# Mutating a minibinder against methylated-DNA--[protein]-cysteine S-methyltransferase

The target is methylated-DNA--[protein]-cysteine S-methyltransferase from Methanosarcinaceae.

Target sequence: MSTVRIDLLCQDFVKYISGRKRDFSEYDLDLSHLTEFEQMVLNETREIPYGETITYSELAKRIKKPRASQAVGKVLSKNPYPIVIPCHRVVSKSGLGGFGGGFNPQKLEEKKKLIELEKNYKKDKI

Starting binder: MSLEEKLKTLVEFVKKKDPKVAERGEEAMKKVEDDLEGMFLALFTIVLLNFDPEIVEEVLEILMKQ

Co-folded model of the target and the binder:
């Protein structure tokens, strides 16, 4: 649609990365070009609350495909909208899992940064 | 600025600041070819993850200029 939508989202991204809690779950995304399975994975990922993590196998169970944890991981490695679709909130049982389609130290540090950012977010008190 | 102009500006900015980050951004944008909004968001996310907040603020100001 318009550059106004993008400008507003980018402003929210900057607030998010500064440690403010932001909810992107209602941001309108067109996923219609993806397979049904891919849409199920990405849409379920969007339901994971800010500051929480679940495992790949738990996500697979939530979409009624309990044996599909590796396929879930593959879909998330191709996530076209990081942060808005919070794939960093999906981890392996033994550690972080991958990020951005890889396991190199730089990508894993990016994932760790996002997880820690959400756990330590700045709260406004009444 | 149009979305095409914002994307071109962001690409040029990232290449100037850090070619390694630019390479990461190109990889990310390939996942969403033919979706101009998706390509912009993919690249901006790489910027968020790999640059200090001051640099991110700088580029956002440029992108929001009329």
């Amino acid at each position: 649609m318009s550059t106004v939508r993008i400008d507003l989202l980018c402003q929210d991204f900057v607030k998010y990365i500064s440690g403010r809690k932001r909810d992107f779950s209602e941001y309108d995304l067109d996923l219609s070009h993806l397979t049904e399975f891919e849409q199920m994975v990405l849409n379920e990922t969007r339901e994971i609350p800010y500051g929480e993590t679940i495992t790949y196998s738990e996500l697979a169970k939530r979409i009624k495909k309990p044996r599909a944890s590796q396929a879930v991981g593959k879909v998330l490695s191709k996530n076209p909208y990081p942060i808005v679709i919070p794939c960093h909130r999906v981890v392996s049982k033994s550690g972080l899992g991958g990020f951005g389609g890889g396991f190199n130290p730089q990508k894993l540090e990016e994932k760790k940064k996002l997880i820690e950012l959400e756990k330590n977010y700045k709260k406004d008190k009444i | 600025m149009s979305l095409e102009e914002k994307l071109k500006t962001l690409v040029e900015f990232v290449k100037k600041k850090d070619p390694k980050v630019a390479e990461r951004g190109e990889e990310a944008m390939k996942k969403v070819e033919d979706d101009l909004e998706g390509m912009f968001l993919a690249l901006f996310t790489i910027v968020l993850l790999n640059f200090d907040p001051e640099i991110v603020e700088e580029v956002l100001e440029i992108l929001m200029k009329q």

Every structure and binding outcome here is computed, with nothing measured at the bench.

## Design 1: L3S+K20T+R24S

Does L3S+K20T+R24S give the target a stronger partner than the starting binder, our first reference?

Prediction: No, a weaker one. Binder R24 lies against target K107 and forms a salt bridge with E110, and serine does neither. That loss is a plausible cause, since binder positions 3 and 20 make little or no contact, but the mutations are not tested separately. The reference stays.

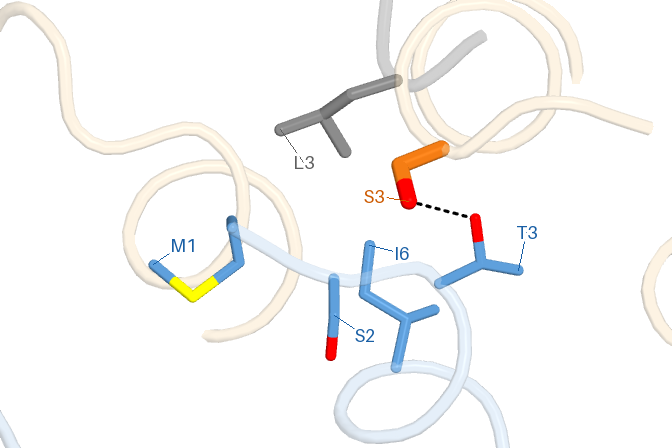
L3S near target M1, S2, T3 and I6, with the old side chain gray, the new one orange and target residues blue. These views use one predicted model apiece and draw its polar contacts as dashes; the discussion ignores those that don't recur across predictions.

## Design 2: T45L

What is the expected outcome of T45L?

Prediction: Greatly diminished binding. T45, in binder helix 3, nestles against target P82 and I83. With leucine, the binder cannot be placed reliably, suggesting that this spot resists a larger, wholly nonpolar side chain.

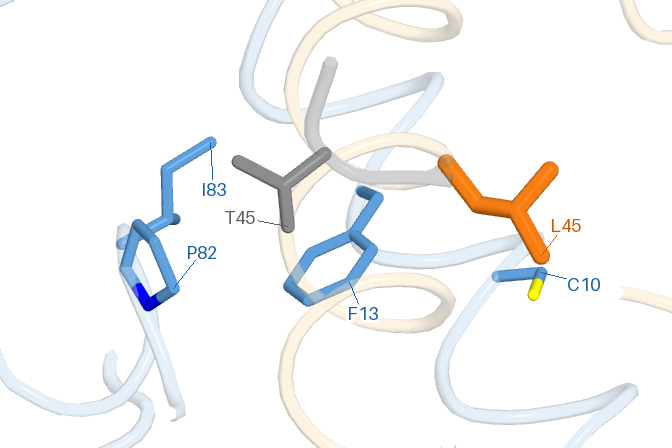
T45L overlaid on the reference pose, beside target F13, P82 and I83.

## Design 3: L41W

Should L41W go into affinity maturation?

Prediction: No, it seems to undermine binding. In helix 3, binder L41 meets target I6, L9 and Y81. Tryptophan keeps the latter two but trades I6 for L29, so its broad ring may fit this hydrophobic patch less well.

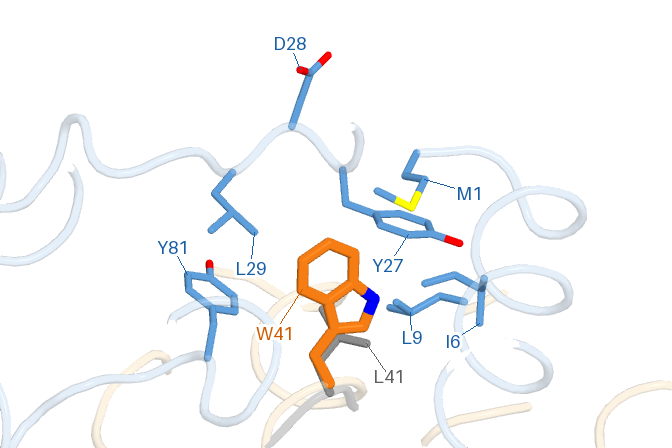
L41W among target I6, L9, L29 and Y81.

## Design 4: K20Q+D35L+F40Y

Would K20Q+D35L+F40Y compromise the binder's hold?

Prediction: Yes, severely. In the reference, binder D35 hydrogen-bonds to target Y81, binder F40 covers target I6 and C10, and binder K20 has no lasting contact. The mutant has no dependable pose, and the damage cannot be assigned to one mutation.

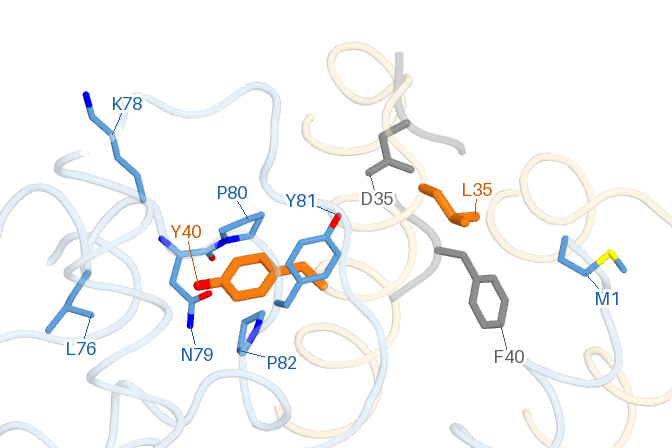
D35L and F40Y overlaid on the reference pose, with target residues including P80, Y81 and P82.

## Design 5: G38Y+F44W+M64Y

Would dropping G38Y+F44W+M64Y mean missing a better binder?

Prediction: No, it binds about the same. Binder Y38 leans on target Y81. Binder W44 keeps target C10 and F13, adding V14 and a hydrogen bond to the C10 backbone. Binder Y64 leaves target Q11 to hydrogen-bond with D7. Losses may offset these gains, as binder K6 and D35 release target T3 and Y81, respectively. The mutations are not kept.

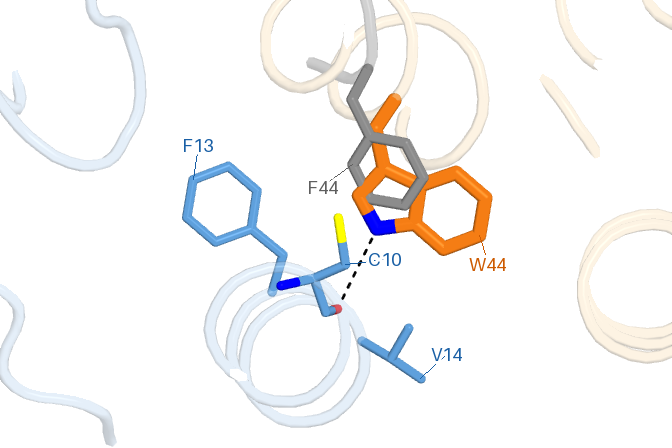
F44W beside target C10, F13 and V14.

## Design 6: L49R

With L49R as the only difference, would binding stay the same?

Prediction: No, it would fall sharply. Binder L49, late in helix 3, rests on target E110 and L114. Arginine might seem a match for the glutamate, yet no convincing pose emerges. The site probably needs leucine's compact, nonpolar surface.

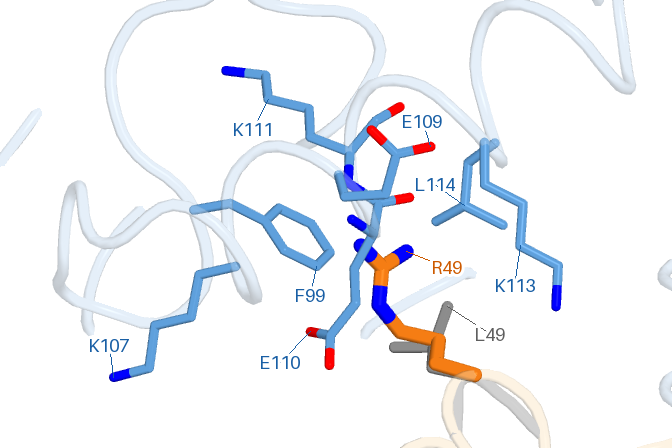
L49R overlaid on the reference pose, near target E110, K113 and L114.

## Design 7: K31Q

Does K31Q make a stronger partner than the reference?

Prediction: No, an equivalent one. Binder K31, in helix 2, touches target K78 and hydrogen-bonds to the S77 backbone. Glutamine settles against target P80 instead, while several other contacts shuffle. The lysine's hydrogen bond looks dispensable, but the reference stays.

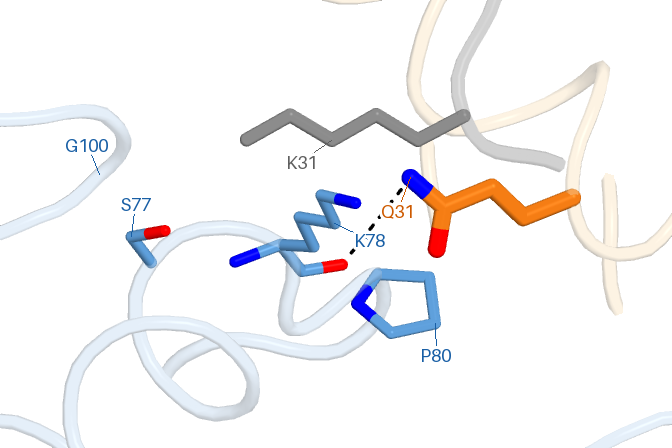
K31Q near target S77, K78 and P80.

## Design 8: F40W

What should we expect from F40W?

Prediction: Probably diminished binding. Binder F40, in helix 3, sits on target I6 and C10. Tryptophan leaves the binder's placement uncertain, perhaps because the larger ring crowds that target helix.

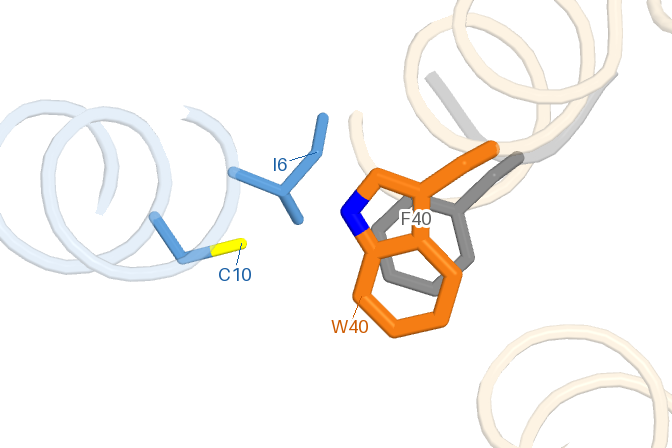
F40W with target I6 and C10.

## Design 9: M1P

Does M1P belong in affinity maturation?

Prediction: It is optional, as binding seems unaffected. The binder's first residue only grazes target T3, whether methionine or proline, so it probably contributes little. M1 stays.

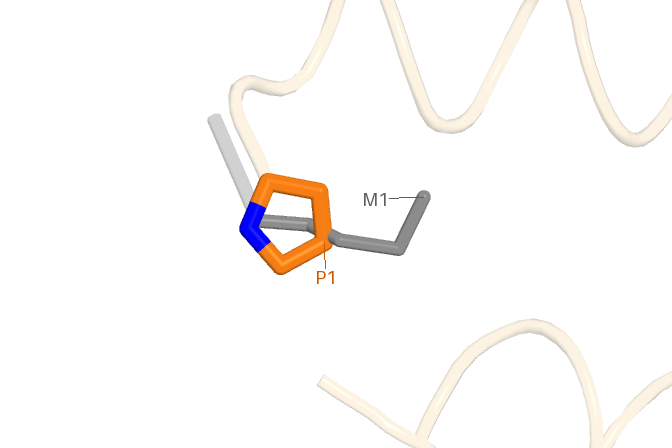
M1P, with no target residue close enough to draw.

## Design 10: T45V

Is T45V likely to loosen the binder's hold?

Prediction: Yes, it probably does. Valine is about the size of threonine, yet the fit against target P82 and I83 gives way to an uncertain pose. Bulk alone therefore seems unable to explain both position 45 results. The hydroxyl may matter, although it shows no hydrogen bond to the target.

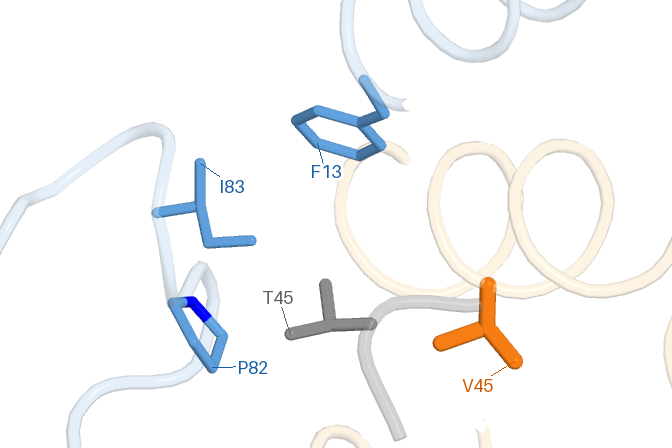
T45V overlaid on the reference pose, beside target F13, P82 and I83.

## Design 11: K31L

Would leaving out K31L cost us a better binder?

Prediction: No, binding is about equal. Leucine gives up the hydrogen bond to target S77 but lies against K78 and P80. As with glutamine, the position appears tolerant. The starting binder remains the reference.

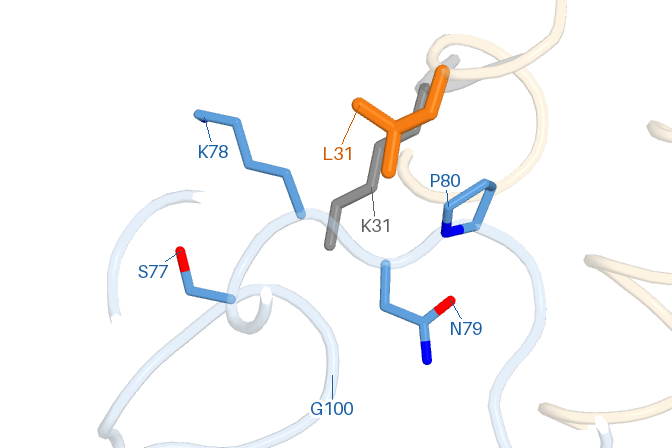
K31L near target S77, K78 and P80.

## Design 12: D35A

Would D35A alone leave binding unchanged?

Prediction: No, it would drop steeply. Alanine removes the binder loop's carboxylate, which hydrogen-bonds to target Y81, and no reliable pose remains. Designs 5 and 7 lose that bond without a predicted penalty, so the aspartate may have another role, perhaps shaping the loop.

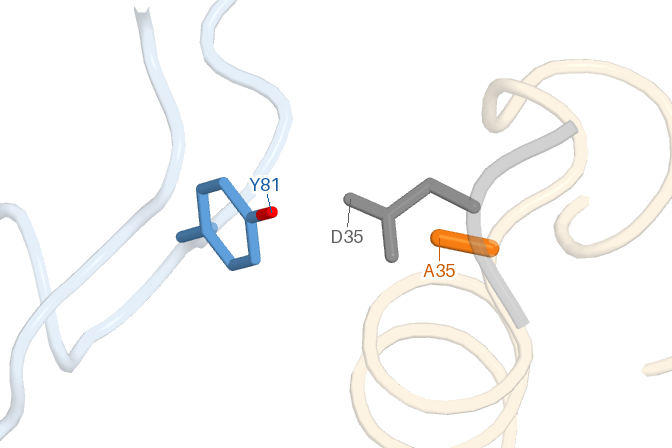
D35A with target Y81.

## Design 13: N50H

Does N50H offer the target a stronger partner?

Prediction: Yes, a stronger one. At the end of binder helix 3, histidine preserves asparagine's hydrogen bond to target E110 and adds packing against Q106 and E110. A polar ring seems to suit this polar surface by doing both jobs. This becomes the reference.

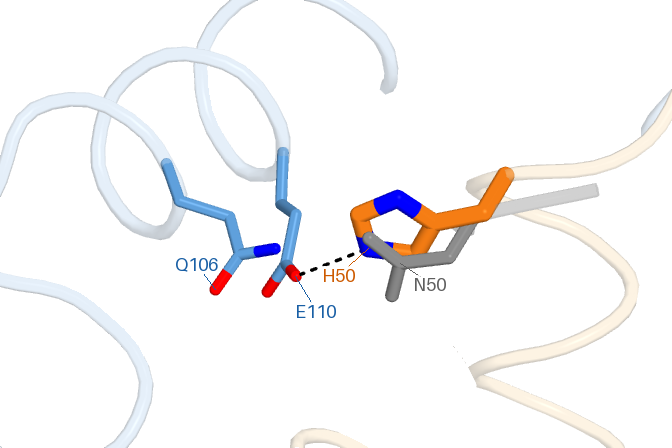
N50H beside target Q106 and E110.

## Design 14: F44V

How is F44V expected to affect the N50H reference?

Prediction: Binding probably weakens. Binder F44, in helix 3, spans target C10 and F13, whereas valine reaches only F13. The pose shifts, and binder E37 loses its salt bridge to target R5. Since tryptophan is tolerated in design 5, a large ring here may help seat the helix.

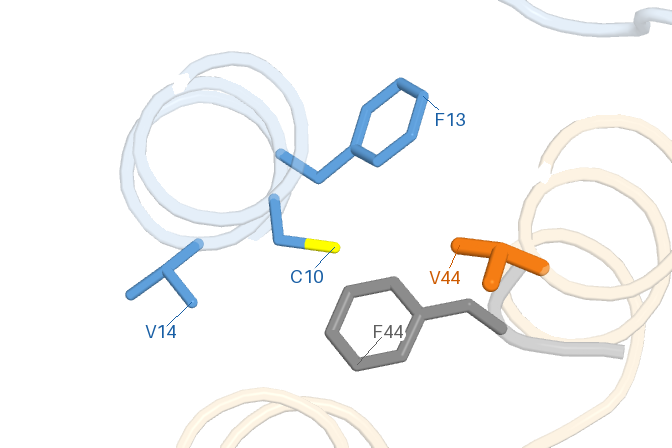
F44V near target C10, F13 and V14.

## Design 15: E37D

Should E37D advance to affinity maturation?

Prediction: No, it appears to weaken binding. Early in helix 3, binder E37 pairs with target R5, touches I6 and hydrogen-bonds to Y27. Aspartate exchanges all these for packing and a backbone hydrogen bond at target M1. The charge is unchanged, so shorter reach is the likely problem.

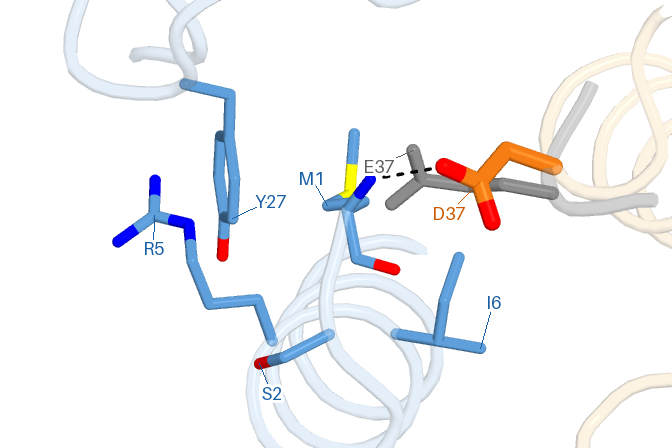
E37D among target M1, R5, I6 and Y27.

## Design 16: P53L

Would P53L compromise the binder's grip?

Prediction: Unlikely, as the grip probably tightens. P53, in binder helix 4, has no persistent target contact, while leucine brushes target V14, I17 and S18. Such light contact hardly explains the gain, and replacing proline may also alter the helix. P53L joins N50H in the reference.

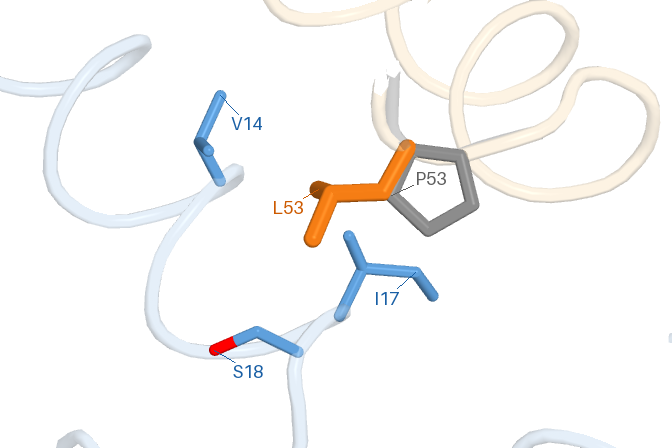
P53L near target V14, I17 and S18.

## Design 17: L41V+A42T+E61K

Would skipping L41V+A42T+E61K mean missing a better binder?

Prediction: Yes, keep it, because it binds far better. Binder V41 retains target Y81 and exchanges I6, L9 and Y27 for F13. Binder T42 skims target N79, P80 and P82, where alanine has no lasting contact. Binder position 61 has no steady partner either way.

Elsewhere, binder D35 switches from target Y81 to H33, and binder E37 trades its salt bridge with target R5 for a hydrogen bond to the M1 backbone. Binder K31 leaves target S77 and nears the like-charged K107. The smaller valine may let helix 3 settle differently, but no single mutation can take the credit.

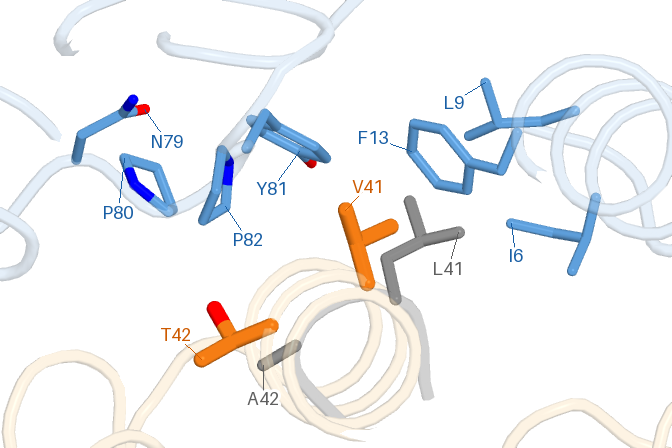
L41V and A42T with target residues including F13, N79, P80, Y81 and P82.

## The combination: L41V+A42T+N50H+P53L+E61K

The best design carries these five mutations. It has a confidently modelled interface and is predicted to bind far better than the start.

Final binder: MSLEEKLKTLVEFVKKKDPKVAERGEEAMKKVEDDLEGMFVTLFTIVLLHFDLEIVEEVLKILMKQ

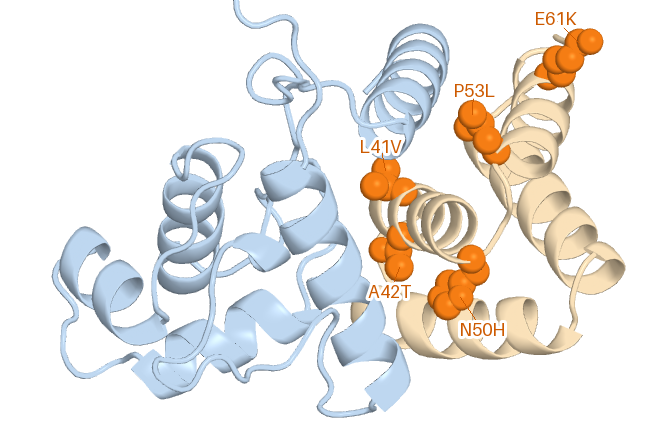
The final complex, with the target pale blue, the binder pale orange and mutated side chains as orange spheres.

## What this target wants from a binder

The predictions favor a largely hydrophobic face on binder helix 3. Binder F40, F44 and L48 cover target I6, C10, F13 and I17, while binder L49 meets target L114. They also favor threonine at binder position 45, against target P82 and I83, and a modest aliphatic residue at 41, with valine doing best in the company of T42 and K61.

Around that core, the preferred binder residues are mostly polar: aspartate at 35, the longer glutamate at 37, and histidine at 50 beside target E110. Binder R24, which also pairs with E110, is probably worth retaining. Leucine is favored over proline at binder position 53, while positions 1 and 31 tolerate the changes tried.

The predictions argue against tryptophan at 40 or 41, valine at 44, leucine or valine at 45, arginine at 49, and removing or shortening the acidic side chains at 35 and 37.